# Reshaping a minibinder against a bacterial response regulator

The surface this binder covers is a largely helical patch on a bacterial two-component system response regulator. Isoleucines, a methionine, a proline and a tyrosine make much of it hydrophobic, while an arginine, aspartates and exposed backbone offer polar partners.

Target sequence: MFRLSRAAEYKDEDTGMHIRRIGRYAAQIAETMGLPAEQIESFLYAAPMHDIGKIGIPDHILLKPGTLTPQEWEIMKQHTIIGANILEGAASEIIKQGAVIALNHHEKWDGSGYPNGLKGENIPLAGRITAIVDVFDALTSKRPYRLQSFSVPEALKMIEENVGKQFDPEIYRALQGSLKNILAIKEHH

Starting binder, 66 residues: SISKEAEEIAKEIAKEAKDGDFYELVVKFFKAVRKFRKNSKNKDDDDIIKITREVLEFLIKLFLKS

This is the structural model for those sequences.
């Protein structure tokens, strides 16, 4: 799978377009799955906060070009826990959902993710939804330092190859069922 | 105090993002807190986390009231 440099991802976040798409993609998938209206709306604001814990990652790791060492990678993984710590103490339900998302958006359906190695439905639904839309956006979005983005069909094929491993099959079906609306969001952001 | 620092940071962010939407507010928030952490020599990681949380709560209250 194509890997983006961390510096490119960081600078793309400065425009706000990534987080706008992520919030709207996540809400659309939640709507397609029939979740309650309040939960659908909470994704618009909570999913954009999934990487807030990166404020706790040293710049020499966060912005390092190329591959991280195993030790640097263990530090980078902490953004999930740091993000959850920042958000868990809050009274707002939007922020509480954000804490769930921050902690869990790198868990993988097969249990090979982080920080806790949760598997299957033990991963909170909000984390499973955010995981797939984050990857979809990373594959399909134009980035300042990227050589090329993948077409939507290419991105869906790459995601499909990881269904049952990285991604929840039910969430992938919801993404497919949301595709017309997802494309409309992508075109306007 | 940490609460006073957080309020001052939040007010500055809100001023800089007053014409933007929620997502511009979040972007300004990330930038401001990261800058604060880099410039703060008197704060440990727990204090930075507490300030970050309080800034965010203040901004969310402002956003929800507008």
């Amino acid at each position: 799978m194509f890997r983006l440099s961390r510096a490119a991802e960081y600078k793309d976040e400065d425009t706000g377009m990534h987080i706008r798409r992520i919030g709207r993609y996540a809400a659309q998938i939640a709507e397609t799955m029939g979740l309650p209206a309040e939960q659908i709306e909470s994704f618009l604001y909570a999913a954009p906060m999934h990487d807030i814990g990166k404020i706790g990652i040293p710049d020499h790791i966060l912005l390092k070009p190329g591959t991280l060492t195993p030790q640097e990678w263990e530090i980078m993984k902490q953004h999930t826990i740091i993000g959850a710590n920042i958000l868990e103490g809050a009274a707002s339900e939007i922020i509480k959902q954000g804490a769930v998302i921050a902690l869990n958006h790198h868990e993988k359906w097969d249990g090979s993710g982080y920080p806790n190695g949760l598997k299957g439905e033990n991963i909170p639904l909000a984390g499973r939804i955010t995981a797939i839309v984050d990857v979809f956006d990373a594959l399909t979005s134009k980035r300042p330092y990227r050589l090329q983005s993948f077409s939507v069909p290419e991105a869906l094929k790459m995601i499909e190859e990881n269904v049952g491993k990285q991604f929840d099959p039910e969430i992938y079906r919801a993404l497919q069922g949301s595709l017309k609306n997802i494309l409309a969001i992508k075109e306007h952001h | 105090s940490i609460s006073k620092e957080a309020e001052e940071i939040a007010k500055e962010i809100a001023k800089e993002a007053k014409d933007g939407d929620f997502y511009e507010l979040v972007v300004k928030f990330f930038k401001a807190v990261r800058k604060f952490r880099k410039n703060s020599k008197n704060k440990d990681d727990d204090d930075i986390i507490k300030i970050t949380r309080e800034v965010l709560e203040f901004l969310i209250k402002l956003f929800l009231k507008s």

The binder's second helix reaches from target Arg20 and Tyr45 to Ile55 and Asp59. Its third lies against target Met49, Ile86 and Ile95. All structures and outcomes here are computed predictions, untested by experiment.

## Round 1: Tyr23 to Gln, Phe30 to Lys, Arg53 to Glu

Against the starting design, these swaps are predicted to leave a poorer binder. In the second helix, Gln23 loses the ring's contacts with target Ile19 and Pro48, while Lys30 leaves target Ile52 and pairs with Asp51. In the third, Glu53 loses hydrogen bonds to the target backbone. The new salt bridge apparently cannot repay these losses, and the start remains the working design.

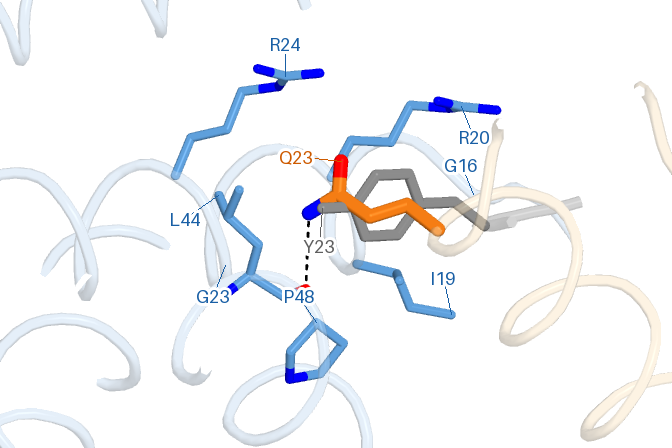
Tyr23 to Gln near target Ile19, Arg20 and Pro48, with the old side chain gray, the new one orange and target residues blue. In every panel, a dashed line is a polar contact in that particular model; a bond that most other predictions lack is treated as absent in the text.

## Round 2: Tyr23 to Phe, Phe30 to Tyr, Arg37 to Tyr

The predicted affinity roughly equals the working design's. Phe23 keeps its ring in place, and Tyr30 adds hydrogen bonds to the target backbone, but Tyr37 loses those to target Ile55 and Gly56. Gains and losses may cancel, and nothing is kept.

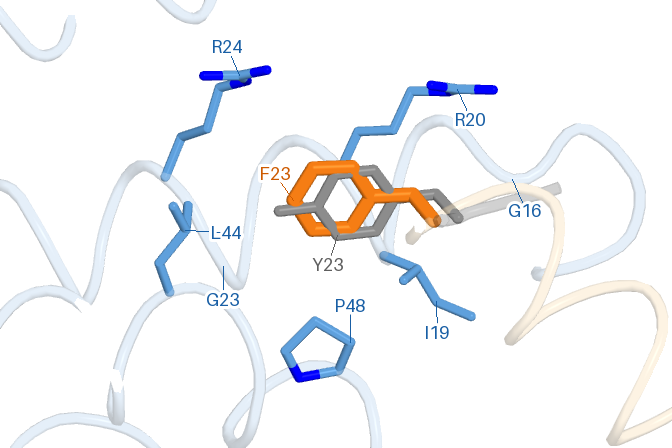
Tyr23 to Phe near target Ile19, Leu44 and Pro48.

## Round 3: Phe22 to Tyr, Arg34 to Ala, Phe63 to Tyr

With these swaps, the binder is expected to bind about as strongly. Tyr22 trades contact with target Met49 for a hydrogen bond to the Tyr45 backbone. Ala34 loses target Tyr10, and Tyr63 only grazes target Tyr45. The lost contacts may be minor or compensated, and the working design stands.

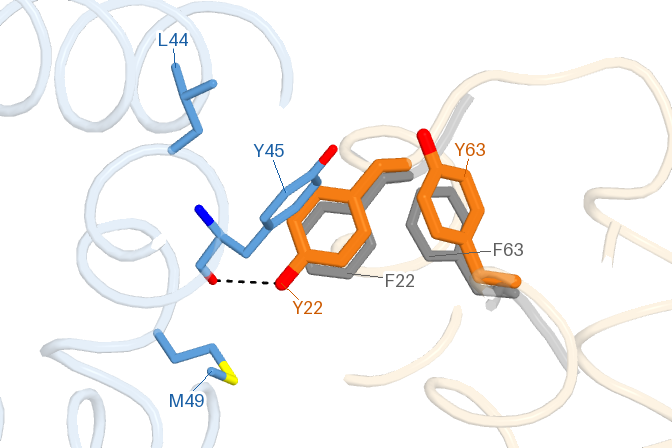
Phe22 to Tyr and Phe63 to Tyr around target Tyr45.

## Round 4: Val26 to Ile, Phe29 to Gln

This pair is predicted to make a better binder. Ile26, one carbon larger than valine, keeps target Ile19 and also reaches target Met49. Gln29 largely withdraws from target Ile52, while binder Phe30 shifts toward target Lys54. Fuller hydrophobic packing or relief of crowding could explain the gain. Both swaps carry forward.

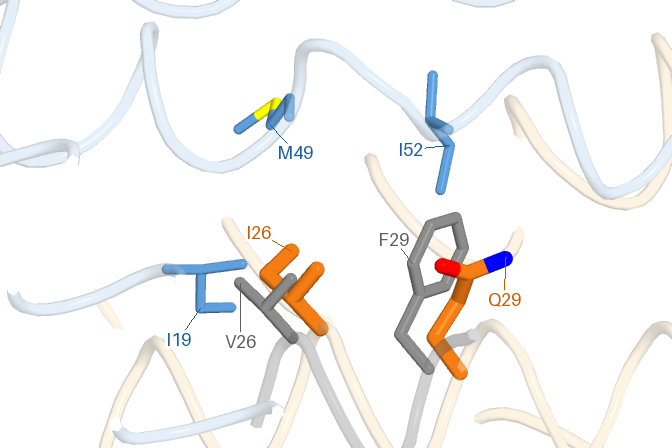
Val26 to Ile and Phe29 to Gln beside target Ile19, Met49 and Ile52.

## Round 5: Arg37 to Glu, Glu57 to Arg

The computed affinity after these charge reversals about matches the working design's. Glu37 cannot donate arginine's hydrogen bonds to the backbone of target Ile55 and Ile57, but binder Arg57 gains one at target Glu88. The exchange may be even, and neither swap stays.

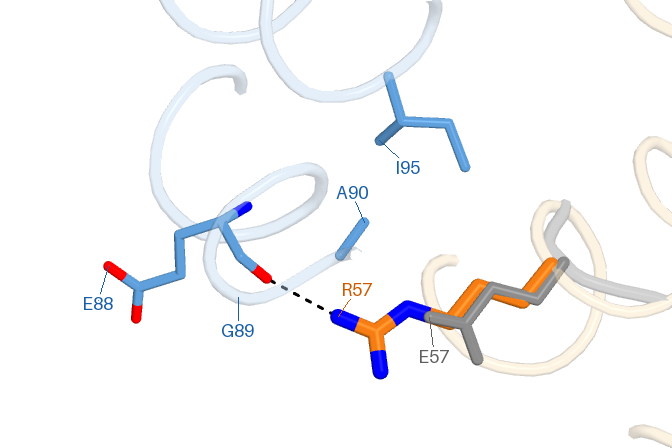
Glu57 to Arg near target Glu88 and Ala90.

## Round 6: Gln29 to Trp, Arg34 to Glu, Arg37 to Phe

Edited this way, the binder is predicted to bind less strongly. Trp29 settles against target Ile52 and Leu87, but Glu34 forfeits a salt bridge to target Asp59, and Phe37 loses the backbone hydrogen bonds. Removing both positive charges near that aspartate plausibly outweighs the added packing. The swaps are dropped.

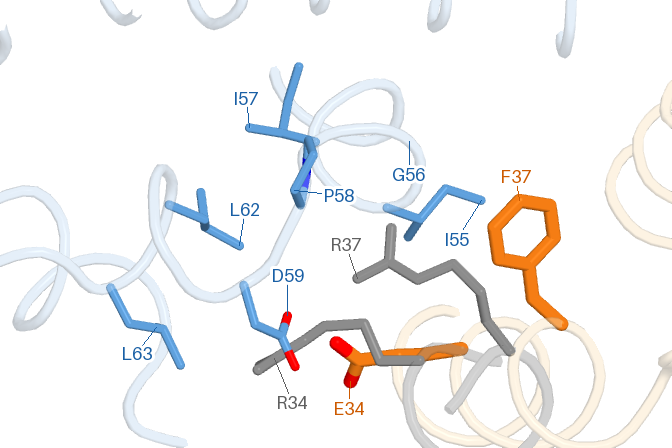
Arg34 to Glu and Arg37 to Phe near target Ile55 and Asp59.

## Round 7: Phe22 to Tyr, Tyr23 to Phe, Ile49 to Met

Against the working design, this trio is predicted to yield a better binder. Tyr22 hydrogen-bonds to the backbone of target Tyr45, and Phe23 exchanges its hydrogen bond to target Leu44 for packing. In the binder's third helix, flexible Met49 reaches target Ile82 while keeping Ile86. The aromatic swaps each appeared in neutral combinations earlier, but none of the three is isolated. All carry forward.

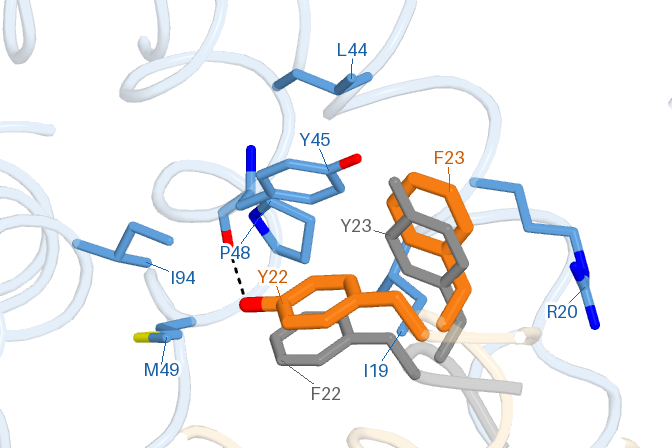
Phe22 to Tyr and Tyr23 to Phe near target Leu44, Tyr45 and Pro48.

## Round 8: Met49 to Gln, Glu57 to Thr

The modelled affinity is about level with the working design's. Gln49 still lies against target Ile82 and Ile86, suggesting that a polar chain of similar length can serve. The shorter Thr57 loses target Ala90 and only brushes Ile95. Neither is adopted.

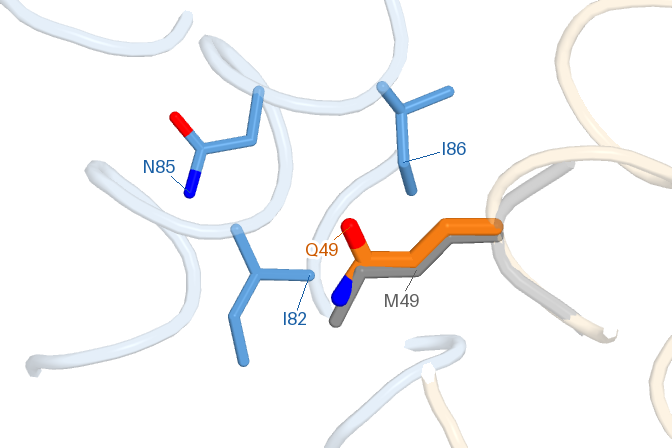
Binder Met49 to Gln beside target Ile82 and Ile86.

## Round 9: Glu24 to Asp, Lys31 to Asn, Arg34 to Pro

With these swaps, the binder is expected to bind far less strongly. Position 24 remains marginal, but Asn31 loses target Asp14, and Pro34 loses target Ile55 and Asp59. Proline lacks a backbone amide hydrogen and may distort the second helix, consistent with binder Phe30 also losing contacts. All are discarded.

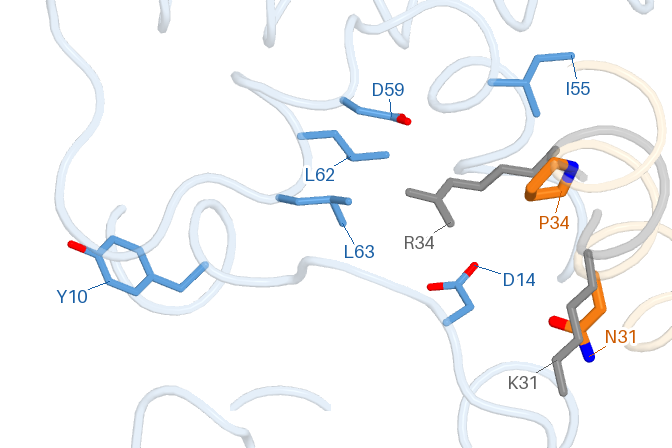
Arg34 to Pro and Lys31 to Asn near target Asp14, Ile55 and Asp59.

## Round 10: Arg37 to Met, Leu56 to Met

These methionines are predicted to leave a poorer binder. Met37 gives up backbone hydrogen bonds and a salt bridge to target Asp59. Met56, in the third helix, keeps target Met49 but loses Ile95. Either loss could matter, although replacing Arg37 was tolerated in some earlier combinations. The working design stands.

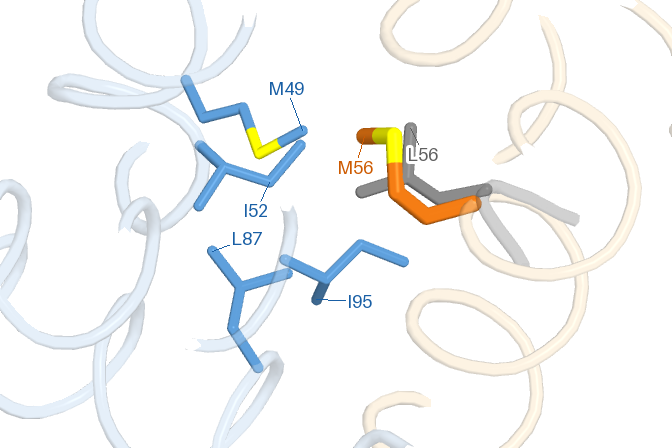
Leu56 to Met among target Met49, Ile52, Leu87 and Ile95.

## Round 11: Val27 to Ser, Phe30 to Tyr

The predicted affinity conferred by this pair exceeds the working design's. Ser27 only skims target Asp14 and Ile19, where valine packed, and Tyr30 keeps target Lys54 and Ile55 but leaves Ile52. Hydroxyl groups may suit these partly charged surroundings, but the contacts do not explain the gain. Both swaps carry forward.

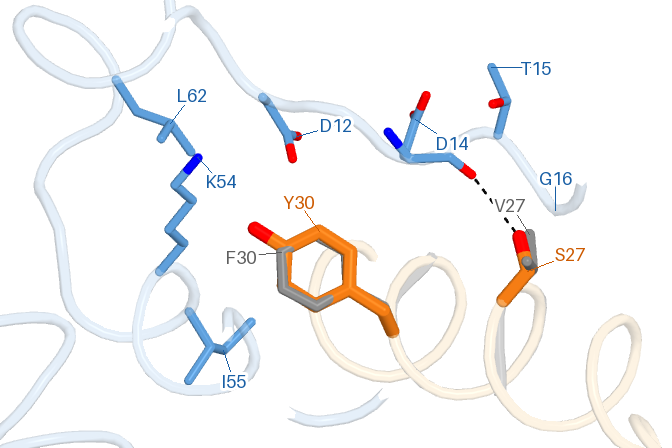
Val27 to Ser and Phe30 to Tyr near target Asp14, Lys54 and Ile55.

## Round 12: Lys38 to Pro, Leu56 to Gln

So altered, the binder is predicted to bind far more weakly. Position 38 has no lasting target contact before or after, but proline may disturb the helix, and neighbouring Arg37 loses its hydrogen bond to target Ile55. Gln56 loses target Ile95 and brings an amide into hydrophobic surroundings. Neither swap stays.

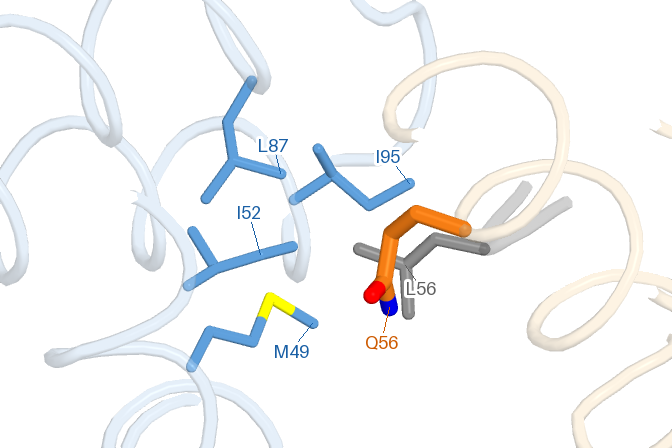
Leu56 to Gln near target Met49 and Ile95.

## Round 13: Val33 to Ser, Asp45 to Phe

These swaps are predicted to leave binding essentially unchanged. Ser33 still touches target Ile55, and Phe45 reaches target Gly56 and Ile82, where aspartate had no stable contact. Losses at binder Arg37 and Leu56 may offset that extra packing. Neither is kept.

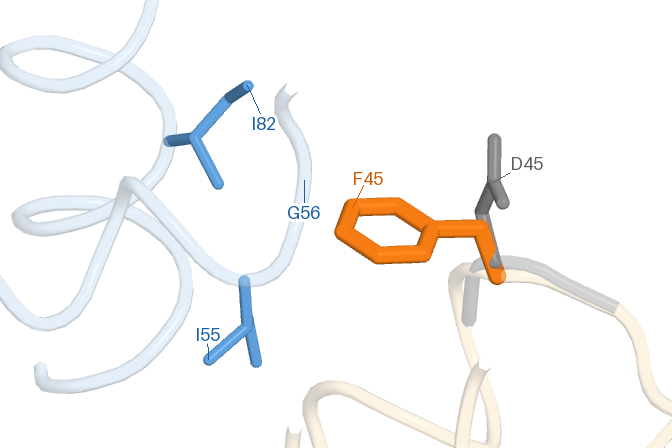
Asp45 to Phe near target Gly56 and Ile82.

## Round 14: Tyr22 to Pro, Phe23 to Val, Leu56 to Ile

The computed affinity trails the working design's by a wide margin. Pro22 loses the hydrogen bond to target Tyr45, Val23 loses target Ile19 and Pro48, and binder Asp21 no longer pairs with target Arg20. Ile56 adds target Ile52, so removing both rings seems the likelier cause. All are dropped.

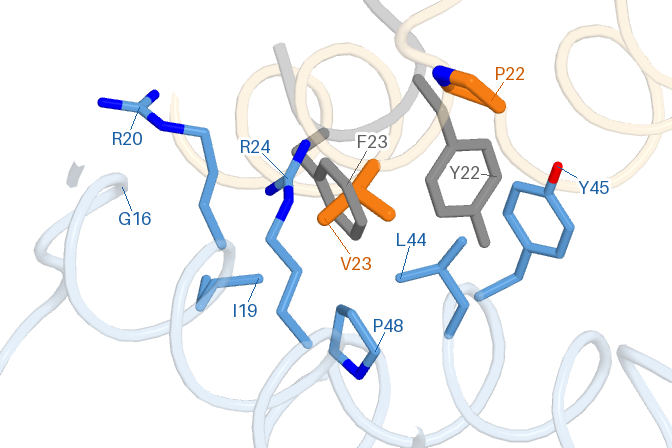
Tyr22 to Pro and Phe23 to Val near target Ile19, Tyr45 and Pro48.

## Round 15: Tyr22 to Leu, Val33 to Phe

With this pair, the binder is expected to bind much less strongly. Leu22 still touches target Tyr45 but loses the hydrogen bond, while Phe33, like valine, meets target Ile55. Phenylalanine at 22 also lacked that bond, so the missing ring or crowding at 33 may matter more. The contacts alone do not explain so large a drop, and neither swap stays.

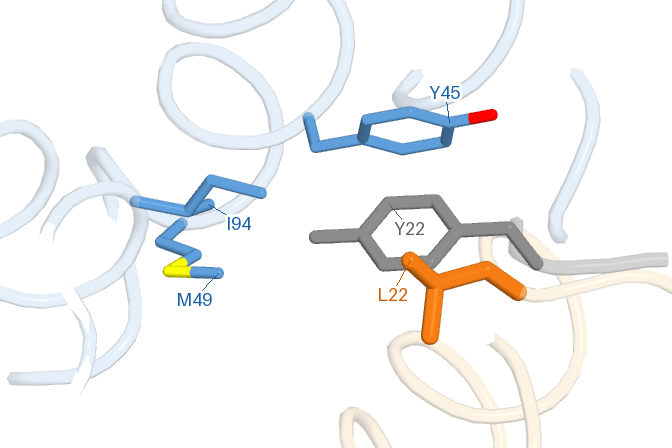
Tyr22 to Leu near target Tyr45, Met49 and Ile94.

## Round 16: Arg34 to Lys, Leu56 to Tyr

Against the working design, these swaps are predicted to give a poorer binder. Lys34 preserves the salt bridge to target Asp59, though binder Arg37 loses its own. Tyr56 adds target Ile52 and Leu87 to leucine's contacts, yet its bulk and hydroxyl may fit poorly there. Both are discarded.

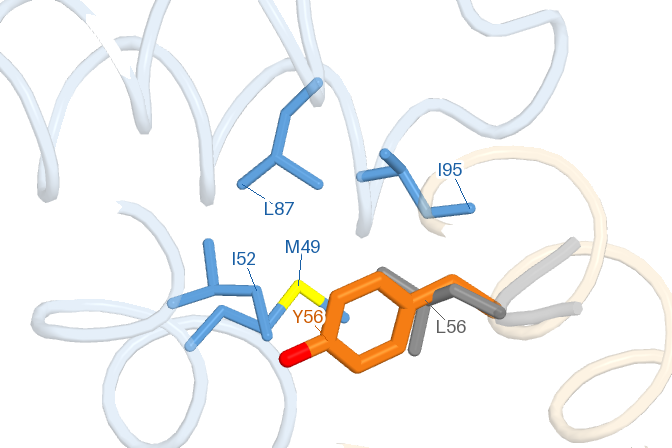
Leu56 to Tyr among target Met49, Ile52, Leu87 and Ile95.

## What this target wants

The best design comes from round 11 and is predicted to bind far better than the start. It carries Phe22 to Tyr, Tyr23 to Phe, Val26 to Ile, Val27 to Ser, Phe29 to Gln, Phe30 to Tyr and Ile49 to Met.

Final sequence: SISKEAEEIAKEIAKEAKDGDYFELISKQYKAVRKFRKNSKNKDDDDIMKITREVLEFLIKLFLKS

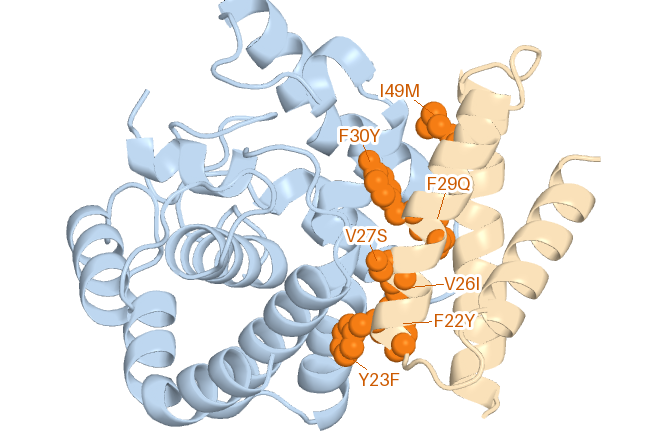
The final complex, with the target pale blue, the binder pale orange and changed side chains as orange spheres.

Because swaps came in groups, preferences at single positions are inferences. The predictions favor aromatic rings at binder positions 22 and 23, against target Tyr45, Ile19 and Pro48. They also favor binder Ile26 against target Ile19, Tyr30 over target Lys54 and Ile55, polar residues at 27 and 29, and a small side chain at 33. Arginines at 34 and 37 suit target Asp59 and the nearby backbone. In the binder's third helix, the predictions favor a long, flexible residue at 49 against target Ile86, and leucine at 56 against target Met49 and Ile95.

They disfavor proline in the second helix, losing the rings at 22 and 23, and removing both arginines together. Every combination replacing Leu56 is also predicted to bind more weakly, even when the new side chain touches more of the target.